# Binder design against a Flammeovirga FeeM domain protein

The target is an N-acyl amino acid synthase FeeM domain-containing protein from an unclassified Flammeovirga.

Target sequence: MTQNVSIDILNKNQLSDLYDFVYKQYVESGLANKNSKKKIQSAIRIDQLDNTCIFVAKHNEKIVGTVSVTYDQSNTNSQLPNEPLFPDEFSKIHKTSSPVCNGWRVAIDRNFSSGFILYKSLILKVVQHALNRGHKNTYIVTTSPQSRVYRKMFDVNIISNKMVSGVDFYGNDTPLSLMEIDLKKMEEYLTKK

Starting minibinder: MDKKEKKMFAGLFLMMLAEQYGIKTTKKMYDRVIKKLEENPDPIINALFFGDFNFDWDFDFDD

Modelled complex:
């Protein structure tokens, strides 16, 4: 049951709180090992850009969930967050499917009692934000096992699978999937009762 | 969680158990997973979406 949860866009001066939250959730859930940086999926350069929108859910002034979306820019030096993991695939996507956006960095407080409701609310914010900007699809990367869940929920298109080593939030030798997801189909699932 | 979602997540969870952990799955387990989703879906959701398979589940694996 969601209790007095507000979802807002994170003020960029609060990025440290975001990074602490994401690190805690991934380590506590076993998705990532503890590290001396105490940061998972931190991307300070990308997070300072106007084309990155970070949604946070707060309960009693504490972050209990987050999701981010980054939109493409004409500047070739500004890659989307997941682009380095799948560079050849994103190169093709940029040529054929403009405008392009990348949903990423999903974390839910594992002890929050209505986590699935919170997840759906957060993802809906991203979906509606991207639809309002004229996007048809979003592109996301998850582990390959997790992509099966997304496929059943949203009928996604699996673009590519690869084994990647050195990925901070999944440890070594992690099977990853790049997915294309139709934003209107996501919205339909997330808003039906 | 509606009935369709519960069936979907129960099926996905059993598939995860079979494919990733080598656990033989049964109708009895399916019914128990459905019941857990009715009581509190969070552990199953965390396992499916975030790989957090560290909740204490008492699955009766003796067929």
């Amino acid at each position: 049951m969601t209790q007095n949860v507000s979802i807002d866009i994170l003020n960029k001066n609060q990025l440290s709180d975001l990074y602490d939250f994401v690190y805690k959730q991934y380590v506590e859930s076993g998705l990532a090992n503890k590290n001396s940086k105490k940061k998972i999926q931190s991307a300070i350069r990308i997070d300072q850009l106007d084309n990155t929108c970070i949604f946070v859910a707060k309960h009693n002034e504490k972050i209990v969930g987050t999701v981010s979306v980054t939109y493409d820019q004409s500047n070739t030096n500004s890659q989307l967050p997941n682009e380095p993991l799948f560079p050849d695939e994103f190169s093709k996507i940029h040529k054929t499917s403009s405008p392009v956006c990348n949903g990423w960095r999903v974390a839910i407080d594992r002890n929050f009692s209505s986590g699935f409701i919170l997840y759906k609310s957060l993802i809906l914010k991203v979906v509606q934000h991207a639809l309002n900007r004229g996007h048809k699809n979003t592109y996301i990367v998850t582990t390959s096992p997790q992509s099966r869940v997304y496929r059943k929920m949203f009928d996604v298109n699996i673009i590519s699978n690869k084994m990647v080593s050195g990925v901070d939030f999944y440890g070594n030798d992690t099977p990853l999937s790049l997915m294309e997801i139709d934003l209107k189909k996501m919205e339909e699932y997330l808003t039906k009762k | 969680m509606d009935k369709k979602e519960k069936k979907m997540f129960a099926g996905l969870f059993l598939m995860m158990l079979a494919e990733q952990y080598g656990i033989k799955t049964t109708k009895k387990m399916y019914d128990r997973v459905i019941k857990k989703l009715e009581e509190n879906p969070d552990p199953i959701i965390n396992a499916l979406f975030f790989g957090d398979f560290n909740f204490d589940w008492d699955f009766d694996f003796d067929d």

Every structure and outcome here comes from computer prediction, with nothing measured in the laboratory.

## Helix 1 and the loop before helix 3

What happens when the binder carries asparagine in place of Met8, valine in place of Leu12 and tyrosine in place of Glu19?

Result: Predicted affinity falls, so the starting design remains the incumbent, the best so far. Its Met8 and Leu12 cover the target surface around Lys152, while Glu19 forms a salt bridge with target Arg148. The variant cannot be placed reliably. Losing nonpolar cover or the charge pair could hurt, but the mutations cannot be judged separately.

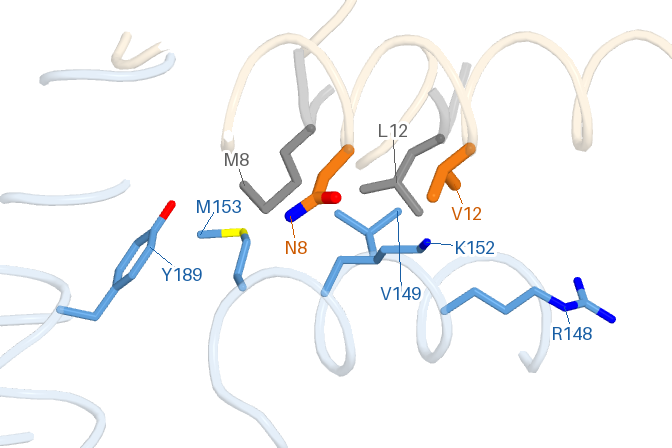
Valine in place of Leu12 and asparagine in place of Met8 near target Arg148, Val149, Lys152, Met153 and Tyr189, with old side chains gray, new ones orange and target residues blue. Throughout, dashed lines are the polar contacts of just the one model drawn; the description keeps to bonds found in a majority of the models.

What does aspartate in place of Asn40 do?

Result: The predicted effect is neutral, and the incumbent stays. Neither side chain makes lasting contact with the target from this loop. Binder Asn54 loses its hydrogen bond to target Arg110 at no apparent cost.

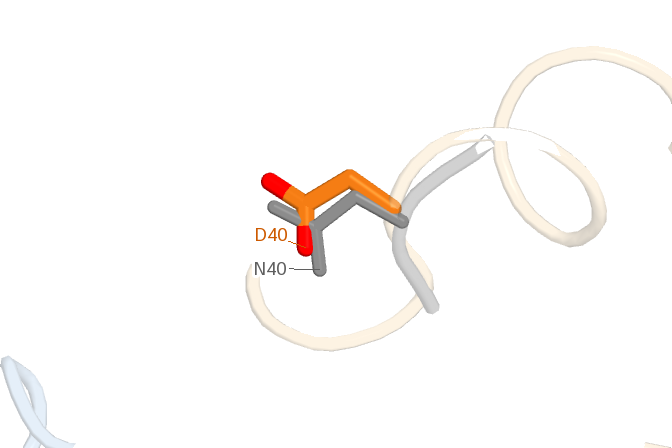
Aspartate in place of Asn40, with no target residue near enough to draw.

## Helix 3 and the contacts of helix 1

How does methionine in place of Asn46 fare?

Result: Predicted affinity holds steady, and the mutation is not kept. In helix 3, asparagine only grazes target Arg110, whereas methionine reaches target Ile108 and Gly115. Losses elsewhere may offset this, as binder Met8 leaves target Met153 and binder Asn54 releases target Arg110.

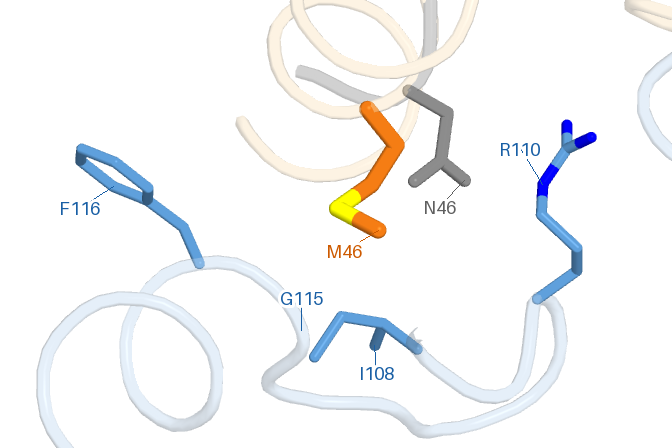
Methionine in place of Asn46 beside target Ile108, Arg110, Gly115 and Phe116.

What follows from glutamine in place of Glu5, tyrosine in place of Asn46 and methionine in place of Leu48?

Result: The predicted effect is negative, and the incumbent stands. Its Glu5 pairs with target Lys120 and hydrogen bonds to target Tyr189, while its Leu48 rests on target Val149. Uncharged glutamine cannot form that salt bridge, which is one possible cause, but the variant's placement is too uncertain to tell.

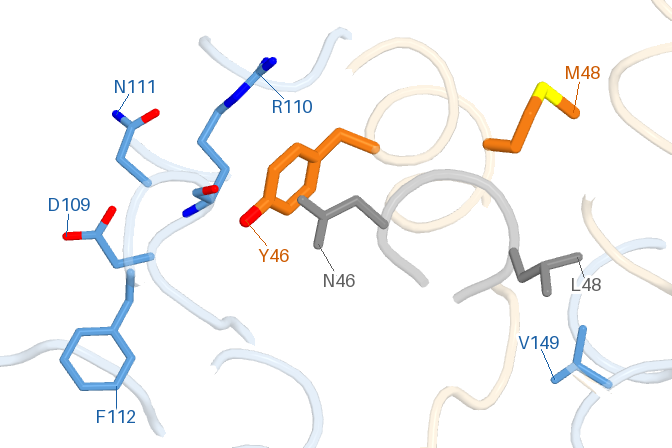
Tyrosine in place of Asn46 and methionine in place of Leu48, overlaid on the earlier design's pose near target Arg110, Phe112 and Val149.

What about leucine in place of Ile45?

Result: Predicted affinity is about unchanged, so isoleucine stays. It lies against target Phe116, and leucine offers the same size and nonpolar character. The variant has no dependable pose, so whether that contact survives is unknown.

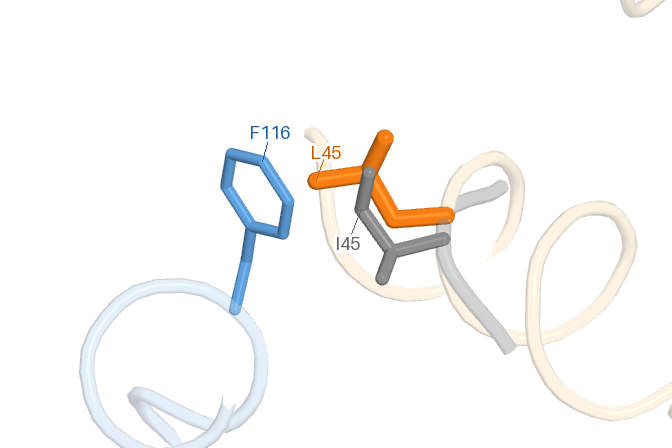
Leucine in place of Ile45 next to target Phe116.

How does the binder respond to alanine in place of Glu5, arginine in place of Leu12 and isoleucine in place of Met15?

Result: Predicted affinity falls, and none is adopted. Alanine cannot reproduce Glu5's polar bonds, and arginine would bring positive charge to where Leu12 meets target Arg148 and Lys152. Met15 also leans on target Arg148 in the incumbent. Repulsion is plausible, though no trustworthy model of this complex supports it.

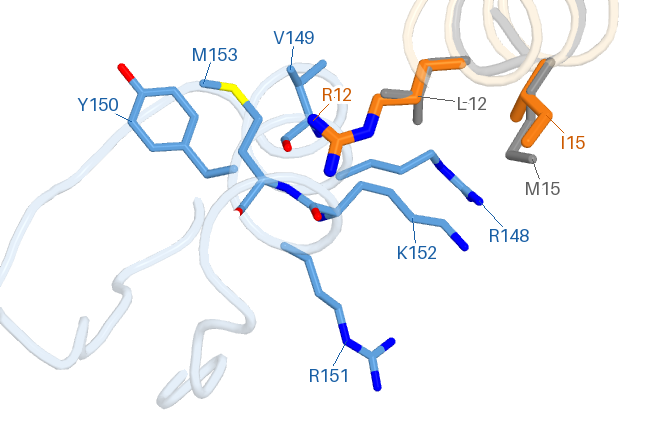
Arginine in place of Leu12 and isoleucine in place of Met15, overlaid on the earlier design's pose near target Arg148, Val149 and Lys152.

What comes of methionine in place of Phe9 and histidine in place of Phe50?

Result: The predicted effect is negative, and both phenylalanines remain. Binder Phe9 sits against target Phe116 and Met153, and binder Phe50 against target Val106 and Ile108. These greasy patches may prefer large nonpolar rings to a flexible chain or a polar ring. The variant's own contacts are unresolved.

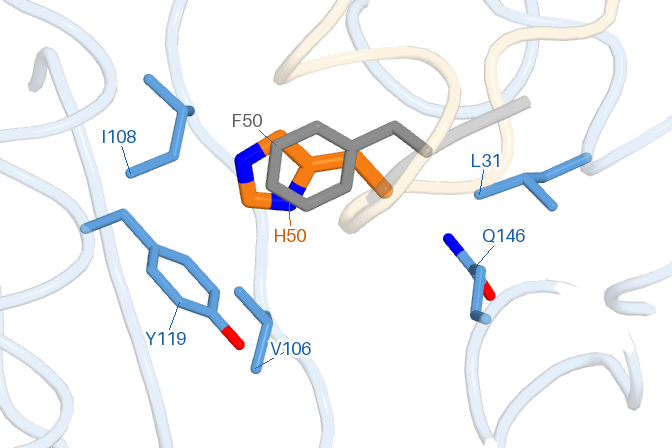
Histidine in place of Phe50 among target Leu31, Val106, Ile108, Tyr119 and Gln146.

What is the effect of tyrosine in place of each of Leu48, Gly51 and Asp52?

Result: Predicted affinity falls, leaving the incumbent as it is. At the end of helix 3 and just beyond, its Leu48 meets target Val149, Gly51 brushes target Ser29 and Gln146, and Asp52 pairs with target Arg110. The tyrosines add bulk and remove a negative charge. Either could matter, but no reliable pose emerges.

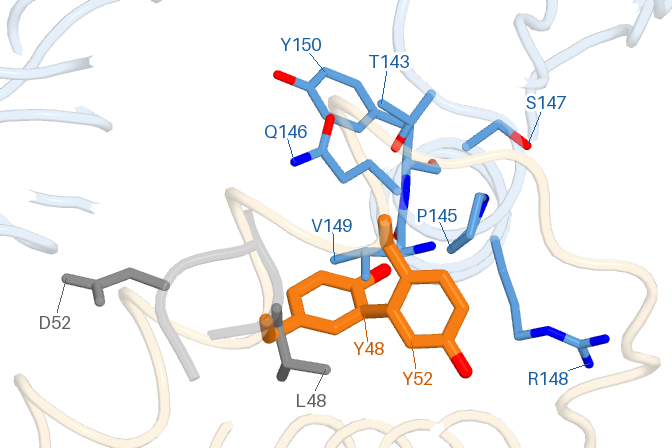
Tyrosine in place of Asp52 and of Leu48, overlaid on the earlier design's pose near target Pro145, Gln146 and Val149.

## Around target Gly115 and Phe116

What happens with leucine in place of Met16 and phenylalanine in place of Ile45?

Result: Predicted affinity rises, and this variant becomes the incumbent. Binder Ile45 rested only on target Phe116, but the new ring also reaches target Ile108, Gly115 and Tyr119, apparently filling a broader nonpolar hollow. In helix 1, Met16 had no regular partner, while Leu16 meets target Pro145 as binder Gln20 leaves it. Either mutation, or both, may supply the gain.

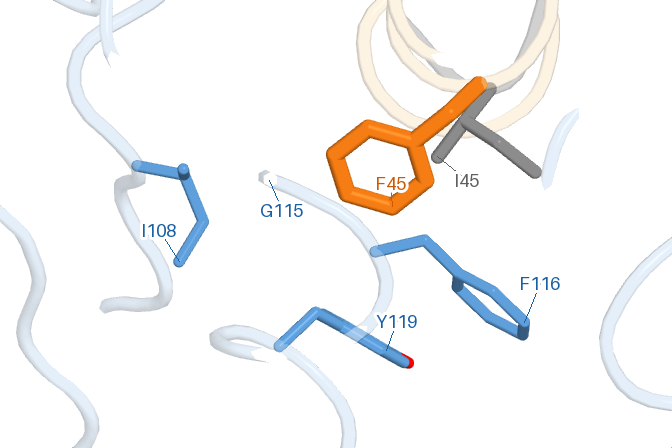
Phenylalanine in place of Ile45 with target Ile108, Gly115, Phe116 and Tyr119.

How does glutamine in place of Asp42 fare?

Result: The predicted effect is positive, and the mutation joins the incumbent. From helix 3, aspartate hydrogen bonded to the backbone of target Ser114 and Gly115. Glutamine bonds to the backbone of target Arg110, Phe112 and Gly115, and also lies against Phe112. It is longer and can both donate and accept hydrogen bonds, which probably suits the exposed backbone of this loop.

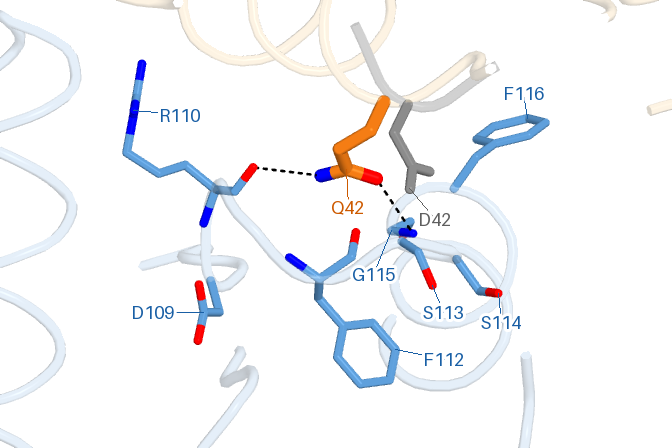
Glutamine in place of Asp42 beside the target stretch from Asp109 to Phe116.

What follows from phenylalanine in place of Glu19, methionine in place of Phe45 and tyrosine in place of Phe50?

Result: Predicted affinity falls sharply, and all are discarded. The mutations remove the charge that pairs with target Arg148, take the ring away from target Phe116 and Tyr119, and add a hydroxyl near target Leu31, Val106 and Ile108. Each is a plausible liability, and the variant's position is too uncertain to choose among them.

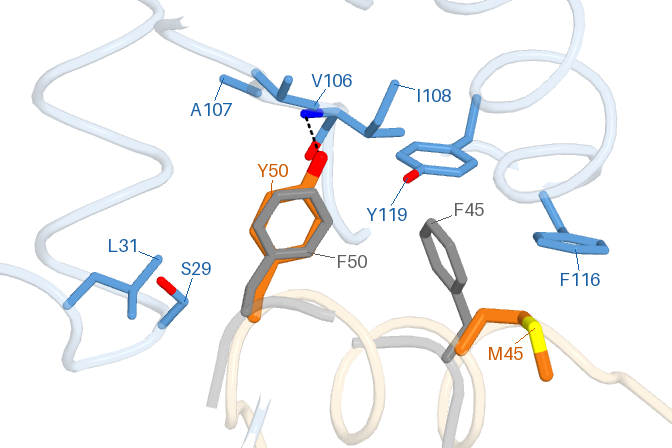
Tyrosine in place of Phe50 and methionine in place of Phe45 near target Leu31, Val106, Ile108, Phe116 and Tyr119.

What about aspartate in place of Glu19, tyrosine in place of Phe45 and phenylalanine in place of Leu48?

Result: The predicted effect is strongly negative, so the incumbent holds. Aspartate keeps the charge but may fall short of target Arg148. Tyrosine adds a polar group to the hollow by target Phe116, and phenylalanine may crowd target Val149. These remain guesses, since the model finds no convincing arrangement.

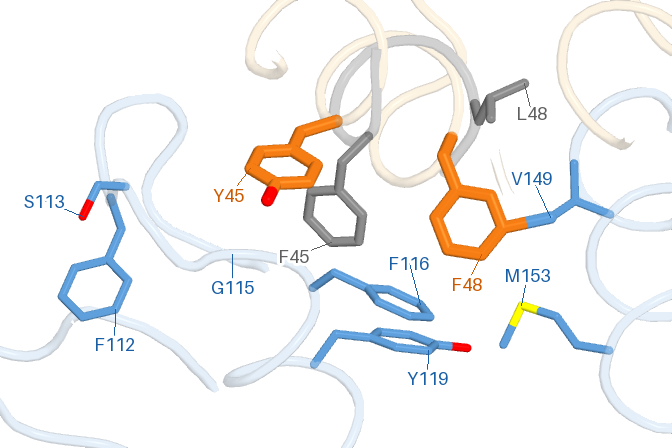
Tyrosine in place of Phe45 and phenylalanine in place of Leu48 near target Gly115, Phe116, Tyr119 and Val149.

## The helical faces and the binder's tail

What does methionine in place of Phe49 do?

Result: Predicted affinity falls, and phenylalanine is retained. From helix 3, its ring spans target Phe116, Tyr119, Val149 and Met153. Methionine keeps Tyr119, Val149 and a backbone hydrogen bond to target Gln146, and picks up target Tyr150, but loses Phe116 and Met153. Binder Phe45 also slips off target Ile108. The pocket seems to need the breadth of a ring.

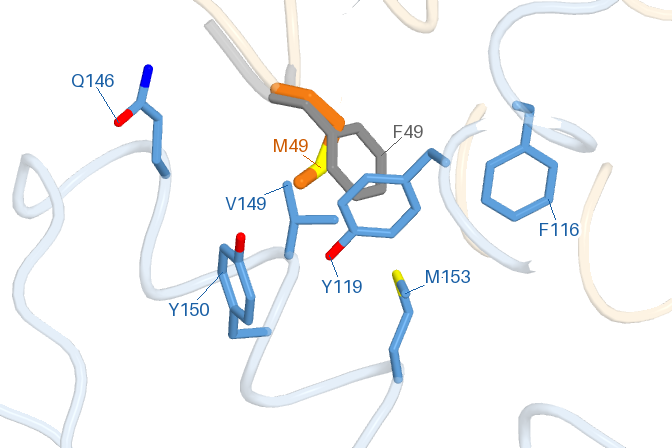
Methionine in place of Phe49 among target Phe116, Tyr119, Gln146, Val149, Tyr150 and Met153.

How does the binder respond to methionine in place of Phe55?

Result: The predicted effect is negligible, and the incumbent is unchanged. Neither residue holds a consistent target contact from the tail, which may explain the tolerance.

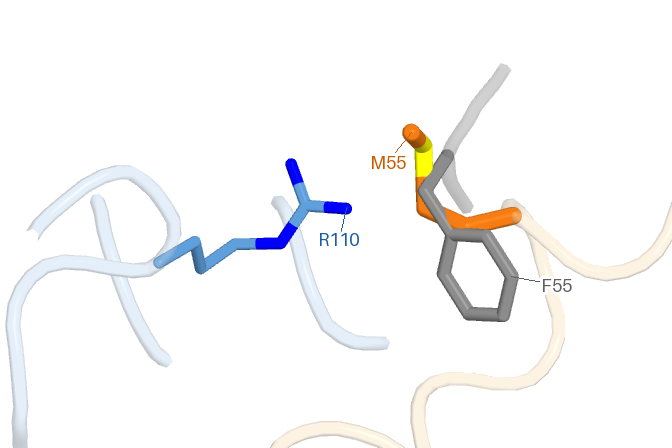
Methionine in place of Phe55 near target Arg110.

What comes of valine in place of Leu12, methionine in place of Asn46 and valine in place of Leu48?

Result: Predicted affinity rises, and the variant takes over as incumbent. Both valines still touch target Val149, and Val12 keeps target Lys152 while giving up Arg148. Met46 lies along target Arg110 without asparagine's hydrogen bond to its backbone. Binder Met8 now reaches target Val149, and binder Gln42 bonds to the backbone of target Asp109.

Smaller side chains may let the helices settle closer, but no mutation can be credited alone. Met46 was neutral by itself in an earlier background, and Val12 appeared in a variant whose predicted affinity fell, so context may matter.

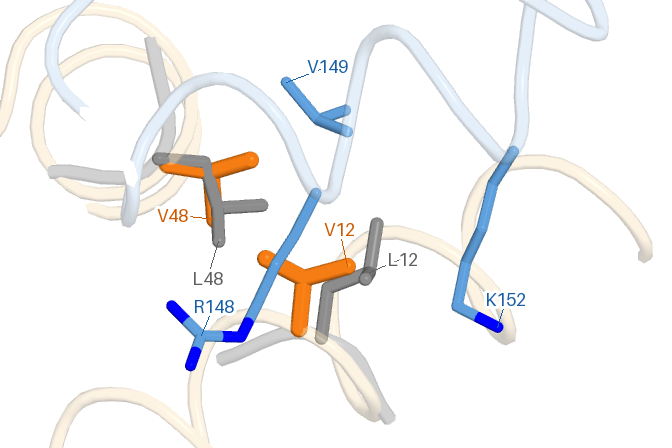
Valine in place of Leu12 and of Leu48 beside target Arg148, Val149 and Lys152.

What happens with tryptophan in place of Glu5?

Result: The predicted effect is negative, and glutamate stays. Tryptophan keeps contact with target Phe116 and reaches target Met153, which binder Met8 loses. It also forfeits the salt bridge to target Lys120 and the hydrogen bond to target Tyr189. Those polar bonds appear to be worth more than added bulk, consistent with the earlier variants carrying glutamine or alanine here.

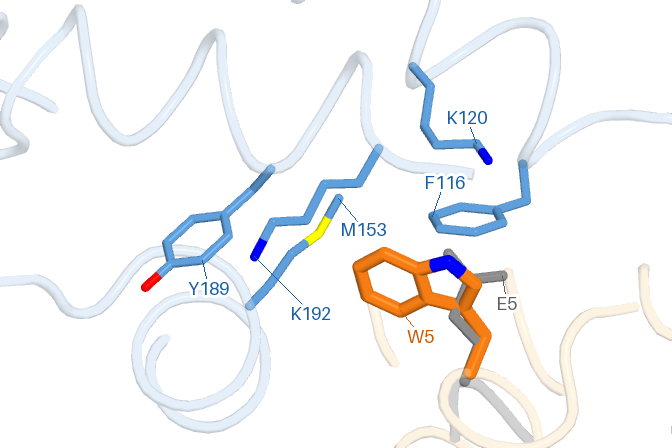
Tryptophan in place of Glu5 near target Phe116, Lys120, Met153, Tyr189 and Lys192.

## The whole interface

The best design carries Val12, Leu16, Gln42, Phe45, Met46 and Val48. Its predicted affinity is far above that of the start, and its interface is modelled with confidence.

Final sequence: MDKKEKKMFAGVFLMLLAEQYGIKTTKKMYDRVIKKLEENPQPIFMAVFFGDFNFDWDFDFDD

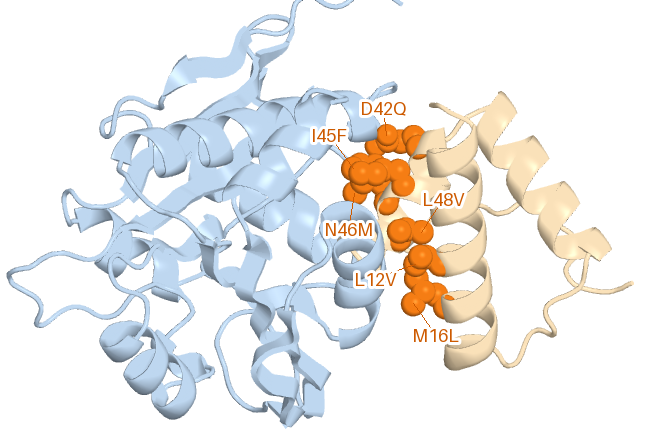
The final complex, with the target pale blue, the binder pale orange and side chains that differ from the start as orange spheres.

The predictions favor a nonpolar center built on binder Phe45, Phe49 and Phe50, covering target Ile108, Phe116, Tyr119 and their neighbors. Binder Met8 and Phe9 extend this surface, compact valines at binder positions 12 and 48 suit target Val149, and binder Leu16 meets target Pro145.

Around that center, they favor acids facing the target's positive charges: binder Glu5 with target Lys120, Glu19 with Arg148, and Asp52 with Arg110. Glutamine at binder position 42 supplies hydrogen bonds to the target's loop backbone, while binder positions 40 and 55 tolerate the changes tried.

The clearest things to avoid are methionine in place of Phe49 and tryptophan in place of Glu5, each of which lowers predicted affinity by itself. Polar rings at binder positions 45 or 50, aromatic bulk at 48, arginine at 12 and replacing Glu19 or Asp52 also look unfavorable, though that evidence comes only from combined mutations.